# Nanobody variants against a death-on-curing family toxin

The target is a bacterial type II toxin-antitoxin system toxin of the death-on-curing family.

Target sequence: MTAPIWVTEKLVLMVHDMLLAEHGGLTGIRDQGLLQPALAKPQQLYRYKPETSFYELATAYSFGLAKNHPFIDGNKRIAFTVTAVFLQLNGKVLNAPEAEVVVFYEGLAGGQVSEEALAKWLEDNC

Starting nanobody, numbered sequentially along the chain shown: QVQLQESGGGLEQAGDSLRLSCAASGLTSGFLLMGWFRQAPGKEREFVAYILPDDDTPYYTNSVKGRFTISRDNAKNTVYLQMNSLKPEDTAVYYCARLGLTILFGIPSPYMYWGQGTQVTVSS

Modelled complex:
Amino acid sequence: MTAPIWVTEKLVLMVHDMLLAEHGGLTGIRDQGLLQPALAKPQQLYRYKPETSFYELATAYSFGLAKNHPFIDGNKRIAFTVTAVFLQLNGKVLNAPEAEVVVFYEGLAGGQVSEEALAKWLEDNC
Amino acid sequence: QVQLQESGGGLEQAGDSLRLSCAASGLTSGFLLMGWFRQAPGKEREFVAYILPDDDTPYYTNSVKGRFTISRDNAKNTVYLQMNSLKPEDTAVYYCARLGLTILFGIPSPYMYWGQGTQVTVSS
Repeated sequence: MTAPIWVTEKLVLMVHDMLLAEHGGLTGIRDQGLLQPALAKPQQLYRYKPETSFYELATAYSFGLAKNHPFIDGNKRIAFTVTAVFLQLNGKVLNAPEAEVVVFYEGLAGGQVSEEALAKWLEDNC
Repeated sequence: QVQLQESGGGLEQAGDSLRLSCAASGLTSGFLLMGWFRQAPGKEREFVAYILPDDDTPYYTNSVKGRFTISRDNAKNTVYLQMNSLKPEDTAVYYCARLGLTILFGIPSPYMYWGQGTQVTVSS
């Protein structure tokens, strides 16, 4: 029974800083009230149902960051990157075609991608 | 490009201490985290500990909390794992690792850099 390795706020902020240095955009947190719950949700799901898959947990990171927009800029890139980091820390290497990443995360932000579809797509690309 | 070299592995008895070192050469900045994983015979590689480069905040797997301490010397580009109160269950090849980001076609992707490993064997 191996507990997942969680992505912390400090790690997400480091990811955000690195992405802004590469792509530009505004620094800072738009809404602190949205960042912490987005990071807590995967842990809450695991506590409630320990059989929750790593891909469902990773999906929770994606939805929390892409839909709730806790940062001023870069929320879709952060959502994907944090999701990939979570999987990598837990021994899953996400290797998806770049065009599919763009389609899924734009669709996720626009409400066209379900949690179930994203979790399956993550699983299929690990 | 970073190259990671572990050292300090060996044969110990239960209850003993051992300190592992991981020296880095090449690219030494721009990593999300630095840490240690281990692989026992016939098992998958598992997380042991990592440290965040900004403020050296450490994180540990539950089985080593209170016994292992991760630290680093930034000037020497070296990460350490102090392993106290060793148990036979700690027997494994220990790998140091660094997690970075690489950008492919505008899509940031994490990439794990690995050392070659150092054997730690703990007898009862």

The structures here are model-generated and the binding effects were predicted by scoring those modelled interfaces, so nothing below was measured.

## 1. Y59->I

The first variant carried Y59->I, in the binder's CDR2. Predicted affinity was about the same as the starting design's, so the start remained the running best. Y59 had made no lasting contact with the target, whereas I59 rested against the target's T8, in a loop. Nearby, the binder's L33 reached L89, Y50 hydrogen-bonded to the backbone of W6, and P108 met F80. The small nonpolar contact at T8 probably added little, and the contacts do not show why the other gains failed to count for more.

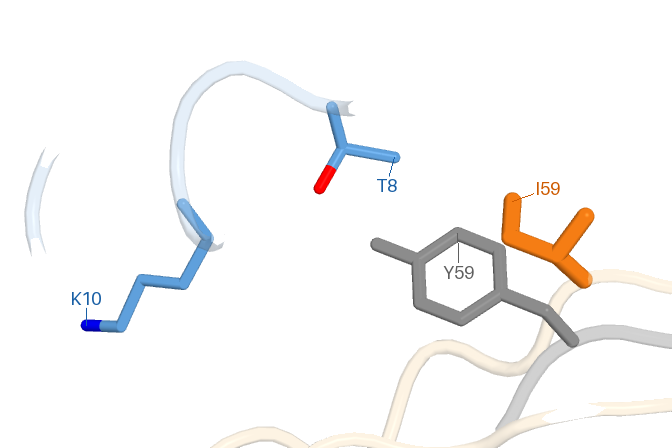
Close-up of Y59->I, with the old side chain in gray, the new one in orange and target residues T8 and K10 in blue. Throughout, dashed lines are the polar contacts of just the one model drawn; the discussion ignores those that don't recur across predictions.

## 2. P108->V

The next variant replaced P108 in CDR3 with valine, P108->V. The calculation neither favored nor disfavored it to any real degree, and the starting design stayed in place. P108 had sat against L19, on a target helix. V108 kept that contact and added H23, while the binder's L101 lost its contact with T81. One nonpolar side chain had replaced another of similar size, which may be why the predicted balance hardly moved.

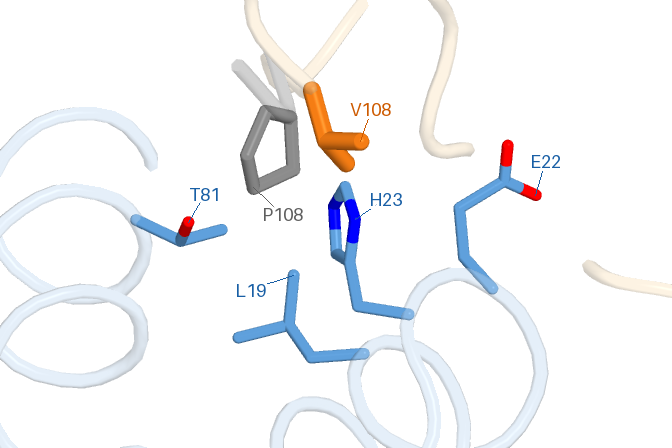
Close-up of P108->V, with target residues L19, E22, H23 and T81.

## 3. L101->H

Here the replacement was L101->H, also in CDR3. The variant was a far poorer predicted binder than the running best, and it was dropped. L101 had nestled against the target's M18 and T81, both on helices. With H101, the model no longer gave a binding arrangement that could be trusted, so there are no new contacts to compare. The likely reason is polarity: histidine is a poor substitute for leucine beside a greasy residue such as M18.

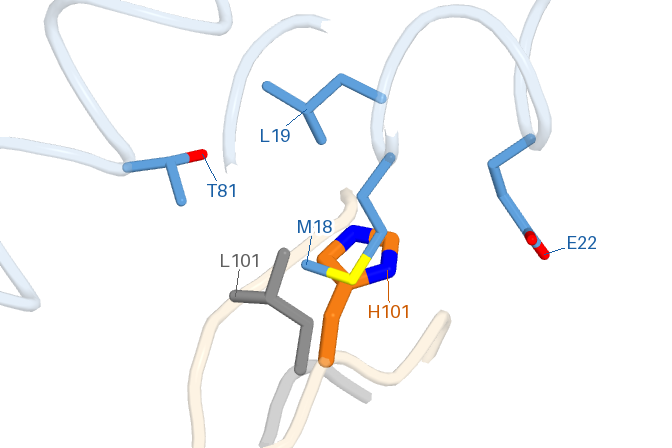
Close-up of L101->H, with target residues M18, L19, E22 and T81.

## 4. I103->P

This variant carried I103->P, again in CDR3. By the model it was about as likely to bind as the starting design, which was kept. I103 had touched only E22, a helical residue of the target, and P103 touched it too. The backbone of the binder's P108 also gained a hydrogen bond to T81. Proline is smaller than isoleucine but still nonpolar, which may be enough where the original side chain had just one neighbor.

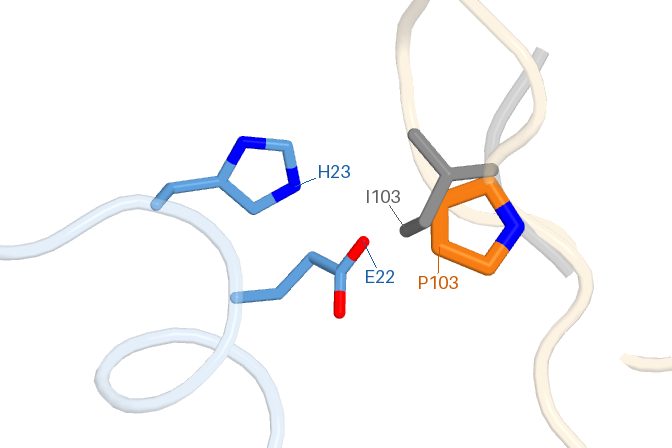
Close-up of I103->P, with target residues E22 and H23.

## 5. D55->E

In CDR2, the acidic D55 was exchanged for the longer acid, D55->E. The modelled interaction was essentially unchanged in strength, and the running best was still the starting design. D55 had formed a salt bridge with K10, a lysine on a target helix. E55 formed the same salt bridge and also lay along the lysine's side chain. Both residues carry a negative charge that suits K10, so the extra length probably mattered little.

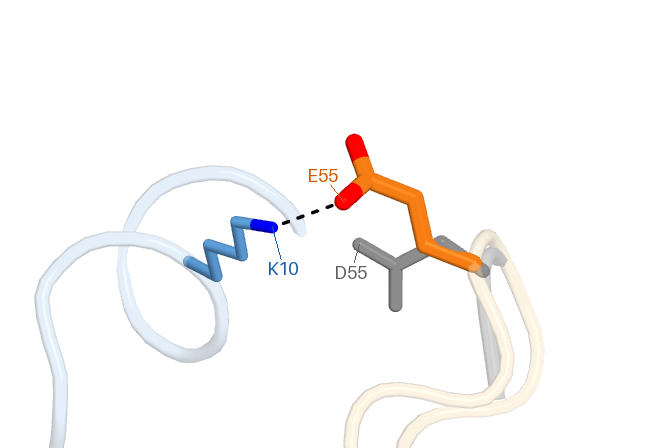
Close-up of D55->E, with target residue K10.

## 6. L99->R

This variant put a long, charged side chain into CDR3: L99->R. The calculation strongly disfavored it, and it was not carried forward. L99 had lain against V85, on a target helix. With R99, no dependable placement of the binder emerged, so the new contacts cannot be read. A positive charge has little to gain beside a nonpolar valine, and that mismatch is the probable cause of the large predicted loss.

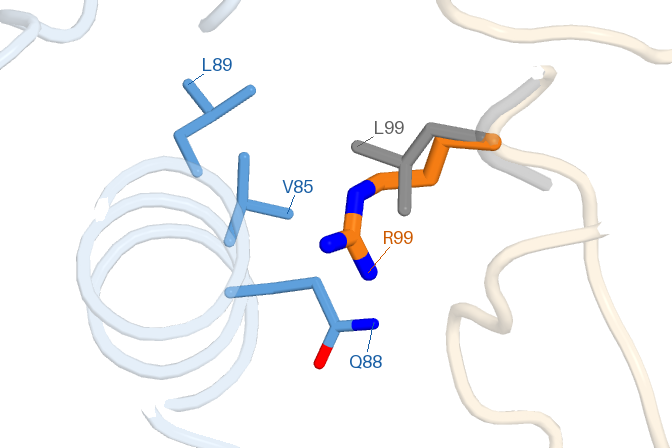
Close-up of L99->R, with the variant laid onto the earlier design's pose and target residues V85, Q88 and L89 drawn.

## 7. P108->A

Position 108 in CDR3 was changed again, this time to the small residue alanine: P108->A. Predicted affinity once more stayed level with the starting design, which remained the running best. The contact between P108 and L19 disappeared, but the backbone of A108 formed a hydrogen bond to T81. The new bond may have offset the lost nonpolar contact. Like valine before it, alanine suggests that this position tolerated modest changes in the side chain's size.

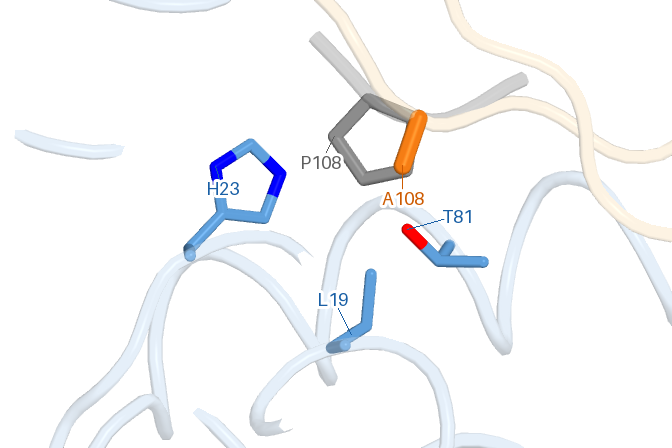
Close-up of P108->A, with target residues L19, H23 and T81.

## 8. F105->P

The replacement was F105->P, in CDR3. This variant was more likely to bind, by the model, and it became the running best. Neither F105 nor P105 made a lasting contact with the target. The one recorded gain was elsewhere: the binder's L33, in CDR1, now met L89 on a target helix. That is a favorable pairing of two nonpolar residues, but it also appeared in the Y59->I variant without a predicted benefit. The contacts therefore leave this improvement largely unexplained.

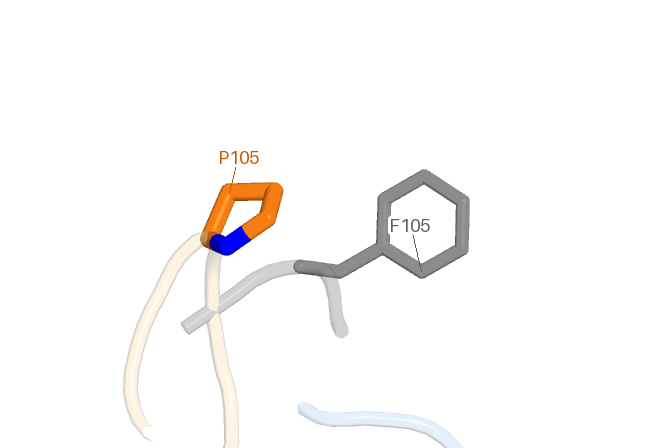
Close-up of F105->P, with the old binder laid onto the new pose and no target residue close enough to be drawn.

## 9. I107->G

With P105 now in place, the next variant carried I107->G in CDR3. The modelled interaction became weaker, so the F105->P design was retained. I107 had been surrounded by F80, E98 and V101, all on target helices. G107 kept none of these contacts, and the binder's I103 also lost its contact with M18. Glycine has no side chain to fill the space, which is the simplest explanation for the predicted loss.

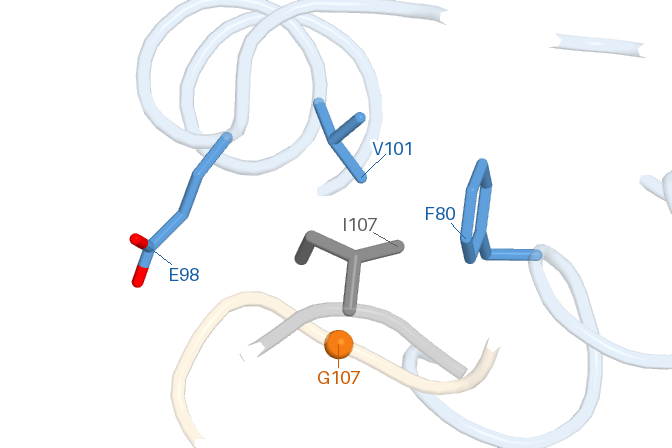
Close-up of I107->G, with target residues F80, E98 and V101.

## 10. T57->N

In CDR2, T57 was replaced with asparagine, T57->N. The result was a better predicted binder, and the running best now carried both F105->P and T57->N. T57 had hydrogen-bonded to K10, and N57 made no lasting contact of its own. Its neighbors gained instead: Y50 met I5 and hydrogen-bonded to the backbone of W6, while L52 reached L11. These contacts may outweigh the lost bond to K10, though how asparagine brought them about is not clear.

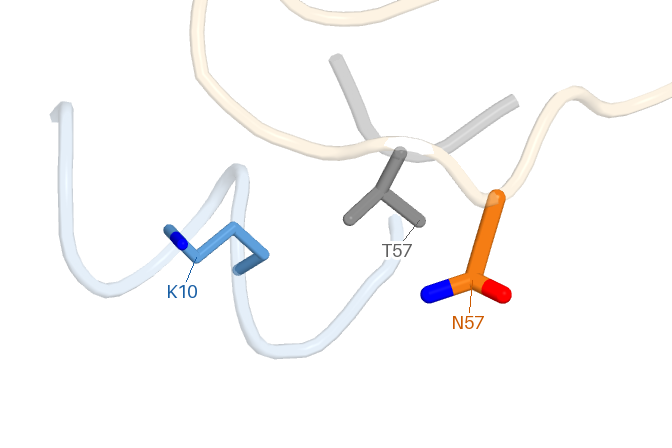
Close-up of T57->N, with target residue K10.

## 11. S109->F

This variant placed a large aromatic side chain in CDR3: S109->F. It was disfavored by the calculation, and the running best did not change. S109 had made no lasting contact, while F109 lay against F80. L99 also touched V85, and the backbone of I107 hydrogen-bonded to E98. Against those gains, L32 lost L11, L33 lost L89 and Y50 lost I5. The bulk of phenylalanine may have disturbed the fit elsewhere, costing more than its own contact returned.

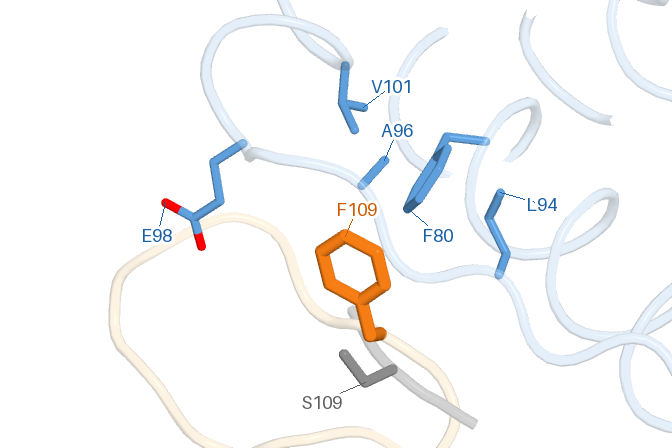
Close-up of S109->F, with target residues F80, L94, A96, E98 and V101.

## 12. Y50->F

The CDR2 replacement Y50->F removed only a hydroxyl group. Predicted affinity decreased, and the variant was set aside. Y50 had touched I5 and hydrogen-bonded to the backbone of W6, both in a target loop. F50 kept the contact with I5 but, lacking the hydroxyl, could not keep the hydrogen bond. The binder's L104 also lost its contact with E22. The missing hydrogen bond probably explains at least part of the decline.

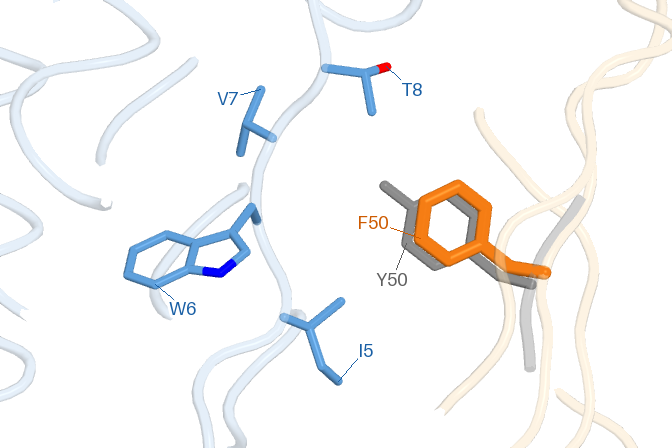
Close-up of Y50->F, with target residues I5, W6, V7 and T8.

## 13. N57->S

Position 57 in CDR2 was revisited with a smaller polar residue, N57->S. The variant was less likely to bind, by the model, so N57 stayed. S57 made only a faint contact with K10, where N57 had made none. Meanwhile, Y50 lost both I5 and its hydrogen bond to W6, and L52 lost L11. These are the same contacts that had appeared with asparagine, so the value of N57 seems to lie in the company it keeps rather than in any touch of its own.

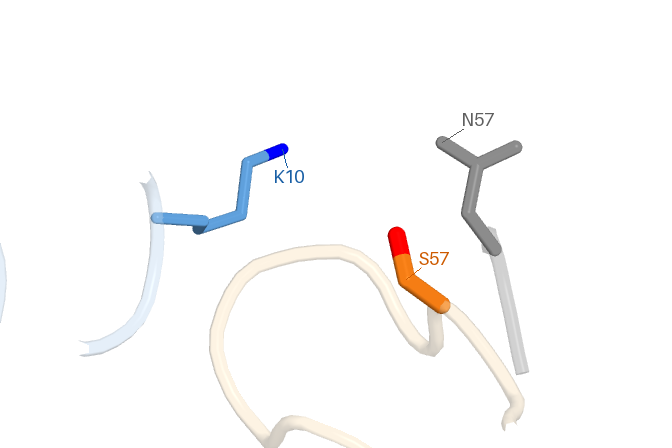
Close-up of N57->S, with target residue K10.

## 14. P110->A

In CDR3, P110->A trimmed a proline to alanine. The modelled interaction weakened, and the running best held. P110 had rested against A84, V85 and Q88, on a target helix. A110 kept all three contacts and added a backbone hydrogen bond to Q88, while L99 gained V85. The only recorded loss was L104's contact with E22. Alanine's smaller nonpolar surface may fill the site less well, but the contacts by themselves do not account for the result.

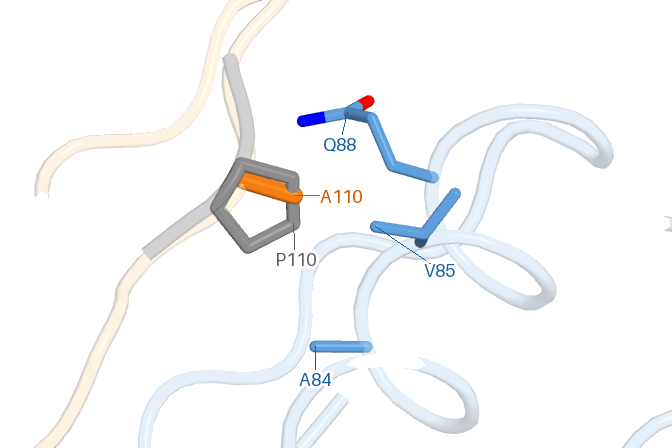
Close-up of P110->A, with target residues A84, V85 and Q88.

## 15. I103->K

Finally, I103 in CDR3 was exchanged for a charged residue, I103->K. This was a poorer predicted binder than the running best. In that design I103 sat among M18, L19, E22 and H23, but K103 kept only a marginal contact with E22. L99 lost L89, and P108 lost F80 and T81 as packing partners. The backbones of I107 and P108 gained hydrogen bonds to E98 and T81, respectively. Lysine's charge could have suited E22, yet that apparently did not repay the lost nonpolar contacts.

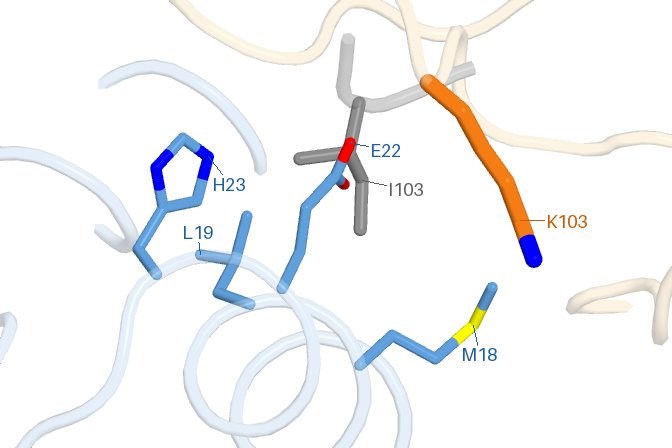
Close-up of I103->K, with target residues M18, L19, E22 and H23.

## The final design

The best design overall was the starting nanobody with F105->P and T57->N, and its predicted affinity is higher than the start's.

Final nanobody sequence: QVQLQESGGGLEQAGDSLRLSCAASGLTSGFLLMGWFRQAPGKEREFVAYILPDDDNPYYTNSVKGRFTISRDNAKNTVYLQMNSLKPEDTAVYYCARLGLTILPGIPSPYMYWGQGTQVTVSS

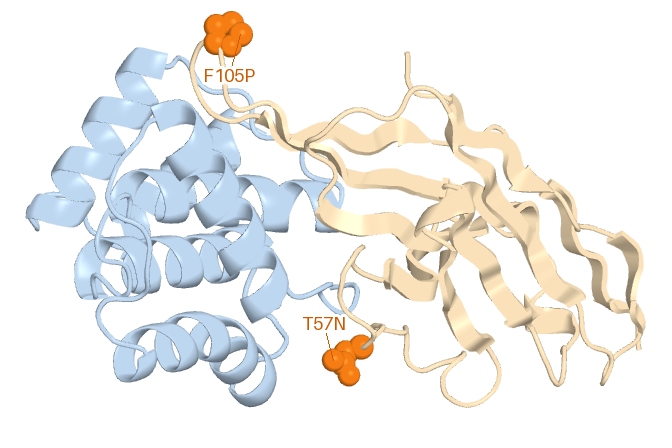
The whole final complex, with the target in pale blue, the binder in pale orange and the side chains that differ from the start as orange spheres.

## What this target wants from a binder

The predictions favor a largely nonpolar CDR3 set against the target's helices. Positions 99 and 101 call for leucine or something similarly greasy, since arginine at the first and histidine at the second were both heavily penalized. Position 107 needs a side chain with bulk to occupy the space between F80, E98 and V101. Position 103 also looks better nonpolar: proline was tolerated in the starting design, while lysine was disfavored in the later one. Position 108 accepted proline, valine or alanine, but proline was preferred to alanine at 110.

In CDR2, a tyrosine at 50 offers both an aromatic face for I5 and a hydroxyl for the backbone of W6. An acid at 55 suits K10, and aspartate and glutamate served about equally well; no uncharged residue was tried there. Asparagine at 57 was favored over threonine and serine, apparently through its neighbors.

What to avoid is charge or strong polarity among the CDR3 leucines, loss of bulk at 107, and a large aromatic at 109. Proline at 105 was favored over phenylalanine, but without a clear contact to explain it, that lesson is safer kept to this design than applied as a general rule.